The target was the halobacterial output domain-containing protein from Haloarcula.

Target sequence: MHIHSDESDEVDAERRYNRVLSAIYQQTSPMQRPGVTLETVCLTLVAHGSFERTGVKASLQAALDNDDAIAYKDEDGQLRFALLTDDSVDRLVAEYPEVADHDTIREYREDP

Starting binder sequence: GPANRPSPPLKSFYRLTDEINRRELARLEARGVSQEKRDRILQLAHDVFAPVAIEVVDTGRPVSRERLERVFAAAAAEVL

Backbone model:
Amino acid sequence: MHIHSDESDEVDAERRYNRVLSAIYQQTSPMQRPGVTLETVCLTLVAHGSFERTGVKASLQAALDNDDAIAYKDEDGQLRFALLTDDSVDRLVAEYPEVADHDTIREYREDP
Amino acid sequence: GPANRPSPPLKSFYRLTDEINRRELARLEARGVSQEKRDRILQLAHDVFAPVAIEVVDTGRPVSRERLERVFAAAAAEVL
Repeated sequence: MHIHSDESDEVDAERRYNRVLSAIYQQTSPMQRPGVTLETVCLTLVAHGSFERTGVKASLQAALDNDDAIAYKDEDGQLRFALLTDDSVDRLVAEYPEVADHDTIREYREDP
Repeated sequence: GPANRPSPPLKSFYRLTDEINRRELARLEARGVSQEKRDRILQLAHDVFAPVAIEVVDTGRPVSRERLERVFAAAAAEVL
């Protein structure tokens, strides 16, 4: 079977991108460190058979490239991904003051 | 590529929930509601906001400020 149209692939990628963002939102505690691991995002999205791990990673990388999310290392050295929202930025800077020096964080705080 | 961005309804949802949370928690604090209760209220609201975010993604439709305000109010009523 030949591949589907480019429009169908773009709709699937757009939906996957937004599902990655909503998964980060859903799985982030509002009272603890913001952000989640890649494993948590994949458990949420791949375990249901809706998306493939490679696609989820690509959407997450795109979110980082687009400044819709930020990656940081927690105190255990584990990589976490947080949404760029007022709440996430405030909590990240409070818990990890060095995050305030990231270009992405500085830019967000100037023009949220 | 160009499909890799939050949909306008999802971006609006994040802004509204963030605004509602901040505003309502500040009001509760001013009323003397304890930090413990404010945290419980926030967690309850978040537990309902999260499925709404998925609904926004699945439908592509915005959610009204009024609906999100009712979610927070219900969470507060449950704790208080």

All structures and outcomes here were computed rather than measured, so every statement about binding is a prediction resting on a modelled interface.

The first variant changed binder aspartate 18 to glutamate. In helix 1, the aspartate lay near the like charges of target Asp86 and Asp87 and hydrogen-bonded to the Asp87 backbone. The modelled interface improved, and this became the running best. Glutamate bonded to Thr85 and both aspartate backbones, so its extra reach probably secured bonds that outweighed the remaining repulsion.

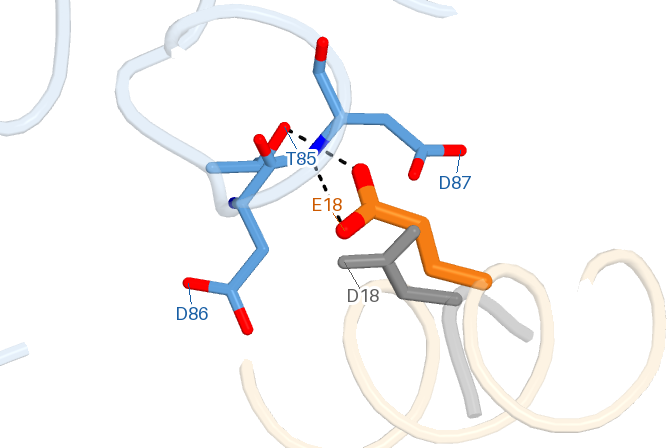
Aspartate 18 to glutamate, with the old side chain gray, the new one orange, and target Thr85, Asp86 and Asp87 blue. Only one of the repeated predictions is pictured each time, with dashes for its possible hydrogen bonds; the text counts only contacts that most of the models share.

The next variant combined serine 12 to glutamine with alanine 53 to glycine. The serine had no lasting target contact, while the alanine, in helix 2, rested on target Tyr25. The pair was expected to bind more strongly and was carried forward. Gln12 made no lasting contact either, and Gly53 only grazed target Ser22, but binder Ala50 gained Tyr25 and Ala3 gained target Ala13. The binder may have settled differently, though neither edit was tested alone.

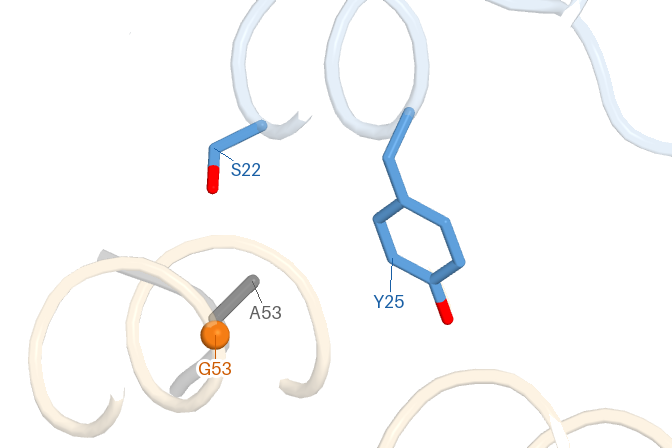
Alanine 53 to glycine, with target Ser22 and Tyr25.

Alanine 3 to arginine altered a residue in the binder's N-terminal loop that lay against target Glu10, Ala13 and Glu14. The prediction hardly moved, and the running best stood. Arginine instead hydrogen-bonded to target Asn66, apparently an even trade.

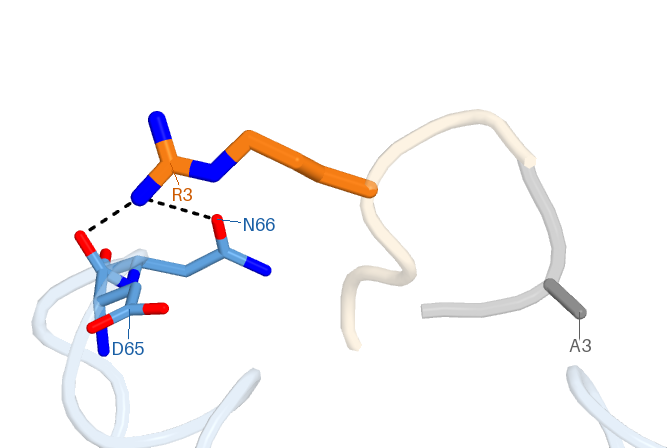
Alanine 3 to arginine, with the old binder overlaid on the new pose near target Asp65 and Asn66.

In helix 2, aspartate 39 to glutamate accompanied alanine 50 to glycine. The aspartate had touched target Met31, and the alanine Tyr25 and Gln26. The modelled interface was essentially unchanged, and neither edit was kept. Glu39 retained Met31, while Gly50 only brushed its neighbours, suggesting that the alanine's methyl group was dispensable here.

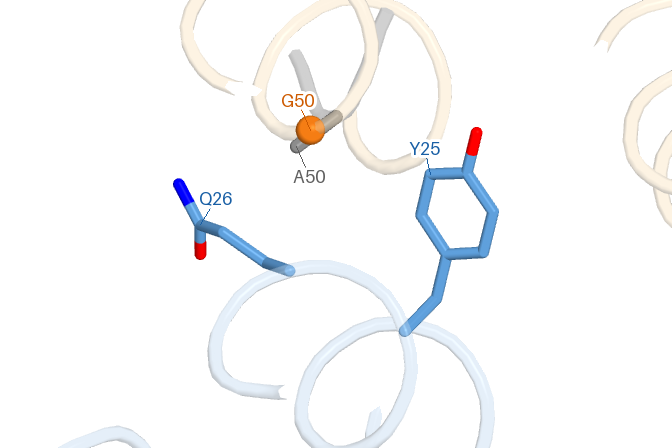
Alanine 50 to glycine, with target Tyr25 and Gln26.

Glutamate 18 to lysine reversed the charge of the residue bonded to target Thr85 and the Asp86 and Asp87 backbones. A much weaker binder was predicted. Lysine formed a salt bridge with Asp86 but lost those hydrogen bonds, and binder Thr17 lost its bond to target Tyr25. Accepting hydrogen bonds, which lysine's ammonium group cannot do, seemed to matter more than complementing the nearby charge.

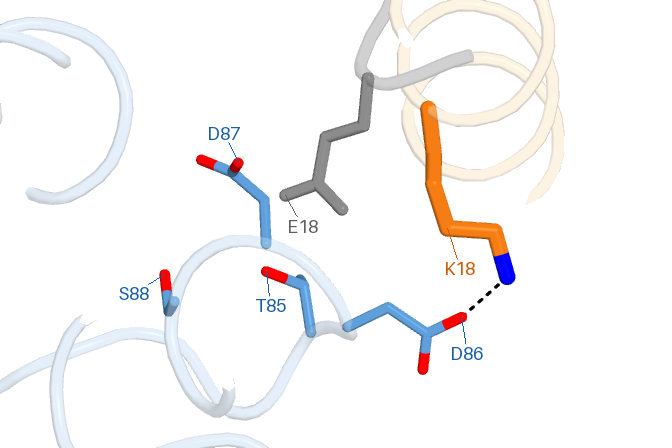
Glutamate 18 to lysine, with target Thr85 to Ser88.

Alanine 50 to phenylalanine enlarged the side chain facing target Tyr25 and Gln26. The modelled interface deteriorated sharply. The ring met Ser22 and Gln26 instead, and binder Thr17 again lost its bond to Tyr25. Given the tolerance for glycine, the site probably lacked room for bulk.

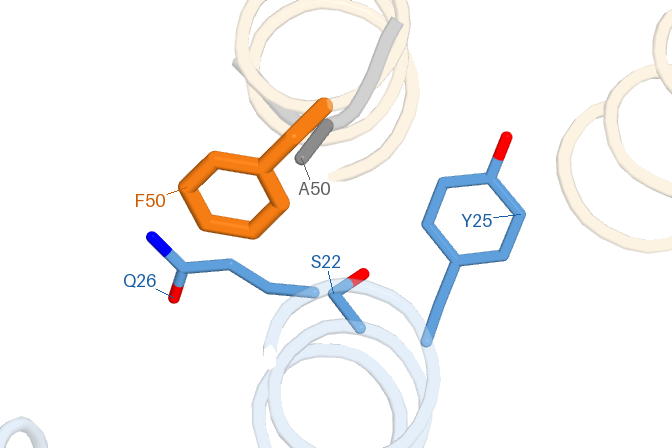
Alanine 50 to phenylalanine, with target Ser22, Tyr25 and Gln26.

Leucine 10 to serine was paired with histidine 46 to tryptophan. The leucine, in helix 1, lay against target Asn18 and Leu21. The histidine, in helix 2, contacted Tyr25 and Pro30 and hydrogen-bonded to the backbones of Tyr25, Gln26 and Thr28. This variant was expected to be a far weaker binder. It could not be placed reliably on the target, so no contacts could explain the result or divide the blame.

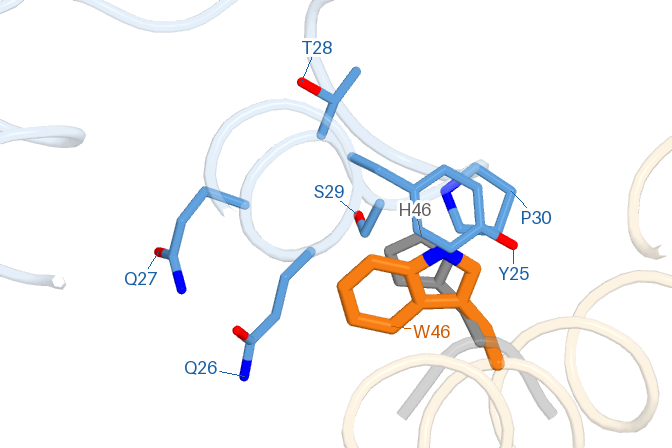
Histidine 46 to tryptophan, with target Tyr25 to Pro30.

Another variant joined phenylalanine 13 to tyrosine, at a contact with target Tyr25, and glutamate 18 to tyrosine, at the bonds to the Thr85 loop. Predicted binding fell steeply. Tyr13 kept its partner, but Tyr18 exchanged the glutamate's hydrogen bonds for one to target Asp90, and binder Phe49 lost Tyr25. The missing bonds were a plausible cause, although the edits were not separated.

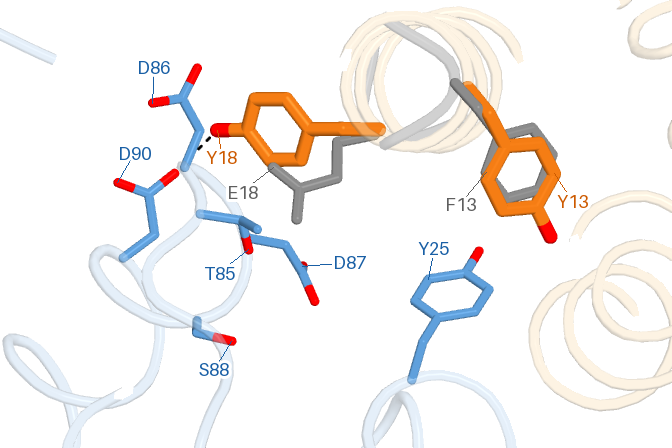
Glutamate 18 to tyrosine and phenylalanine 13 to tyrosine, with target Tyr25, Thr85 to Ser88 and Asp90.

Histidine 46 to isoleucine came with alanine 50 to glycine, both at residues touching target Tyr25 and Gln26. The result was a large deterioration of the modelled interface. Ile46 retained only Pro30, Gly50 made glancing contact, and binder Leu42 and Gln43 lost target Met31. Since Gly50 had been tolerated earlier, isoleucine's inability to supply the histidine's hydrogen bonds was the likelier cause.

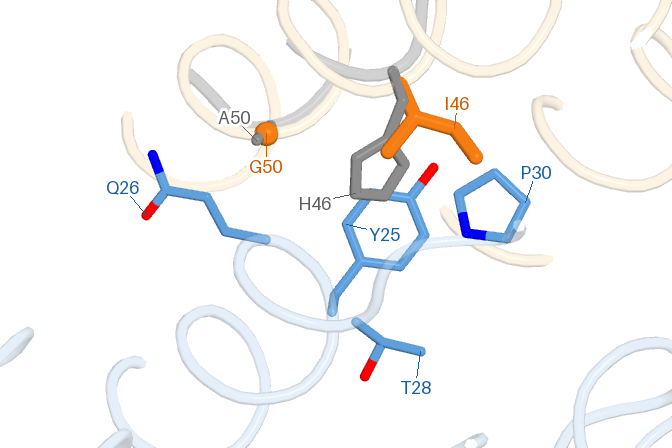
Histidine 46 to isoleucine and alanine 50 to glycine, with target Tyr25, Gln26, Thr28 and Pro30.

Glutamate 18 to glutamine neutralised the residue bonded to the target's Thr85 loop, while isoleucine 54 to leucine altered one that skimmed Arg19, Ser22 and Gln26. A weaker binder was expected. Gln18 kept the backbone bonds but not the bond to Thr85, and Leu54 settled against Arg19. An amide may be a poorer acceptor here than a carboxylate, though the leucine could also have contributed.

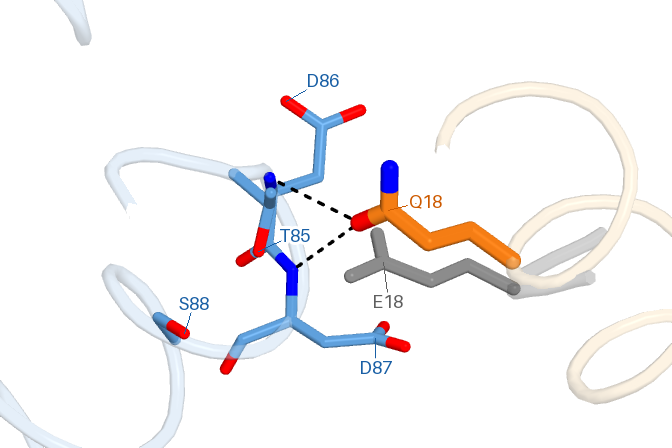
Glutamate 18 to glutamine, with target Thr85 to Ser88.

Glutamine 43 to serine shortened a contact with target Pro30 and Met31, alongside histidine 46 to tryptophan at the bonds to the Tyr25, Gln26 and Thr28 backbones. The modelled interface deteriorated greatly. Ser43 scarcely reached Met31, and Trp46 made broad contact but kept only the Gln26 bond. Binder Phe49 and Ala50 lost Tyr25, suggesting that the larger ring displaced helix 2.

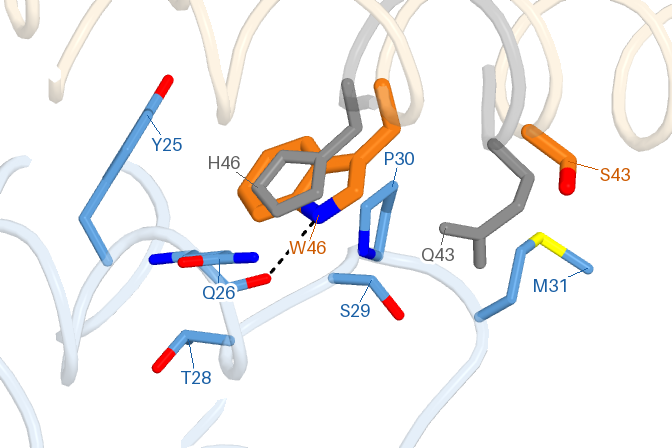
Histidine 46 to tryptophan and glutamine 43 to serine, with target Tyr25, Gln26 and Thr28 to Met31.

Proline 2 to tyrosine was combined with leucine 10 to threonine. The proline had grazed target Glu10, and the leucine had covered Asn18 and Leu21. Expected binding declined. Tyr2 found no lasting partner, and Thr10 hydrogen-bonded to Asn18 without reaching Leu21, perhaps a poor exchange for nonpolar packing.

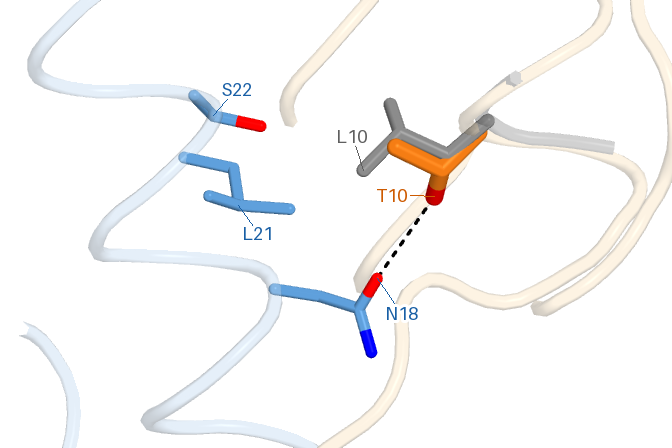
Leucine 10 to threonine, with target Asn18, Leu21 and Ser22.

Leucine 10 to valine edited that contact with target Asn18 and Leu21 on its own. The modelled interface deteriorated. Valine made only faint contact with Asn18, so the position seemed to need leucine's length as well as its nonpolar character.

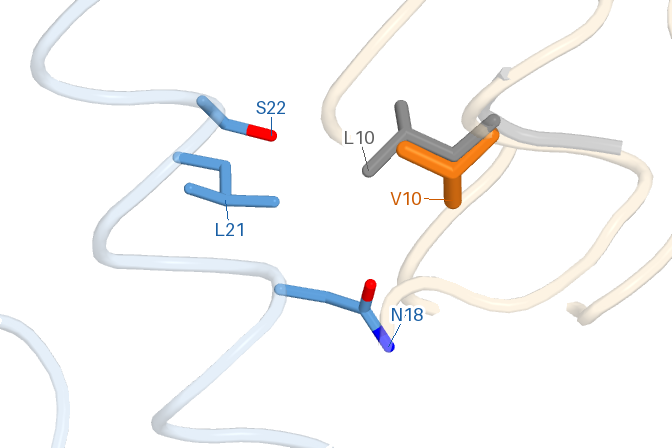
Leucine 10 to valine, with target Asn18, Leu21 and Ser22.

Glutamate 18 to leucine and aspartate 39 to glutamate changed the residues facing the target's Thr85 loop and Met31, respectively. The prediction was for much weaker binding. No dependable pose emerged, but Glu39 had been tolerated before, which pointed to leucine, a side chain unable to form hydrogen bonds.

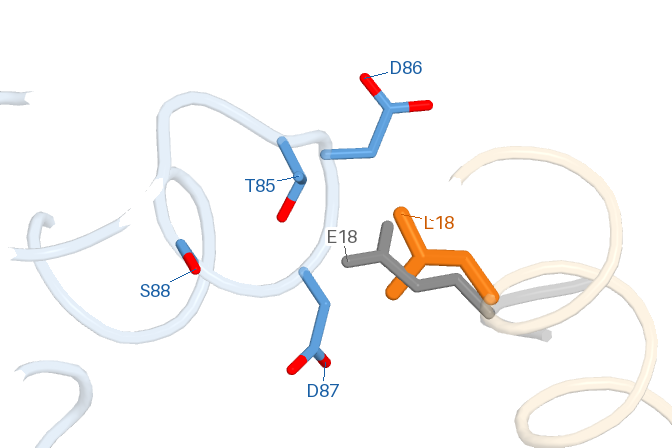
Glutamate 18 to leucine, overlaid on the earlier design's pose near target Thr85 to Ser88.

Glutamate 18 to lysine, at the target's Thr85 loop, returned with phenylalanine 49 to valine, at a contact with Tyr25. The variant was expected to be a considerably weaker binder. Lys18 again traded hydrogen bonds for a salt bridge to Asp86, and Val49 made no lasting contact. Lysine alone had been very costly, so the valine's share was unclear.

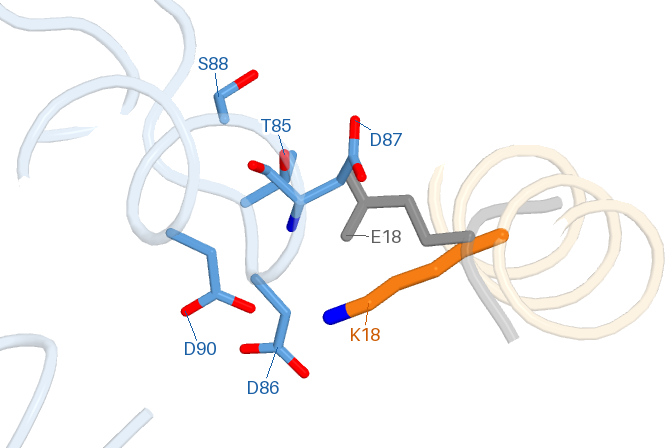
Glutamate 18 to lysine, with target Thr85 to Ser88 and Asp90.

Asparagine 4 to threonine altered a loop residue that touched target Tyr17 and Ala62 and bonded through its backbone to Asn66. The modelled interface held level, and the edit was not kept. Threonine lost Ala62 but retained the Asn66 bond and added a backbone bond to Tyr17. Reliance on the main chain may explain this tolerance.

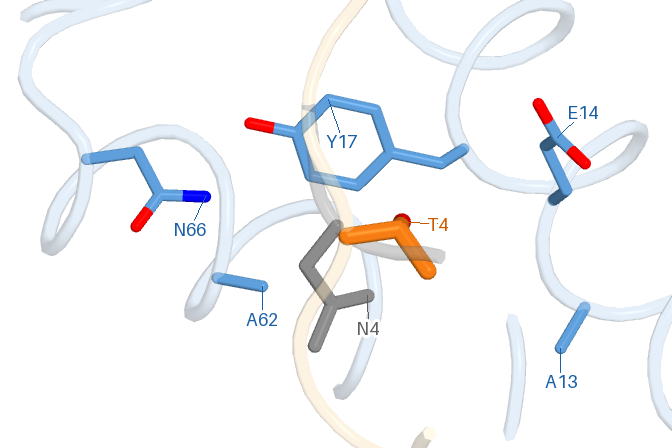
Asparagine 4 to threonine, with target Ala13, Glu14, Tyr17, Ala62 and Asn66.

Proline 6 to isoleucine was paired with tyrosine 14 to phenylalanine. The proline rested on target Leu21 and Asp68, while the tyrosine contacted Tyr25 and Leu83 and bonded to the Leu21 backbone. The modelled interface improved, giving a new running best. Ile6 kept both contacts and added a backbone bond to Asp68, plausibly through the amide hydrogen that proline lacks. Phe14 gave up its hydrogen bond but nestled among Leu21, Tyr25, Leu83 and Thr85, a largely nonpolar setting. Binder Arg5 also gained a backbone bond to target Asn18, while Leu10 lost Leu21. Either edit, or both, could have produced the gain.

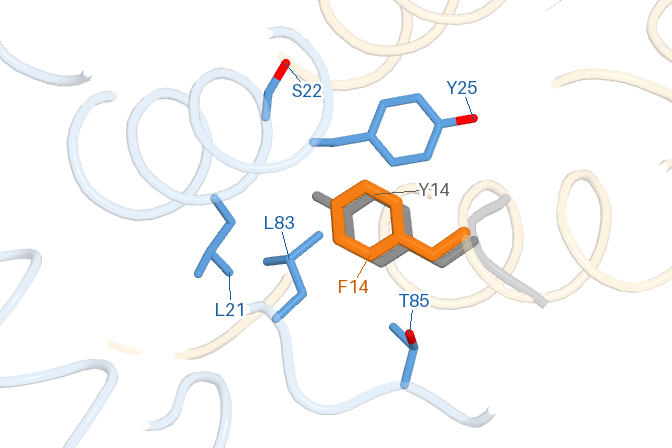
Tyrosine 14 to phenylalanine, with target Leu21, Ser22, Tyr25, Leu83 and Thr85.

This design, carrying Ile6, Gln12, Phe14, Glu18 and Gly53, was the best overall, with a confidently modelled interface and much stronger predicted binding than the start.

Final binder sequence: GPANRISPPLKQFFRLTEEINRRELARLEARGVSQEKRDRILQLAHDVFAPVGIEVVDTGRPVSRERLERVFAAAAAEVL

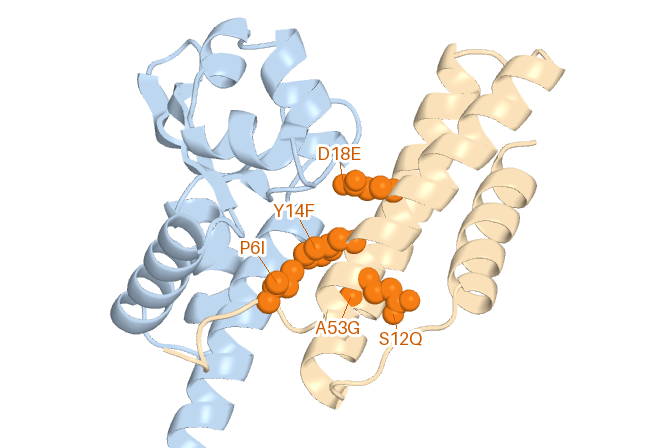
The final complex, with the target pale blue, the binder pale orange and the changed side chains as orange spheres.

For this target, the predictions favored two binder positions that hydrogen-bond to its backbone: glutamate at 18, facing the Thr85 to Asp87 loop, and histidine at 46, facing Tyr25, Gln26 and Thr28. The evidence for histidine came only from paired edits. Between them, binder Phe13, Phe14 and Phe49 gathered around target Tyr25, and leucine was preferred at position 10 beside Asn18. Small residues suited binder positions 50 and 53. The N-terminal loop tolerated the substitutions at 3 and 4, and may have benefited from a free backbone amide at 6.

The predictions argued against bulk at 50, shorter side chains at 10 and replacing the histidine at 46. They also argued against a positive or nonpolar residue at 18, where glutamate's hydrogen bonds appeared to count for more than its like charge with the neighbouring target aspartates.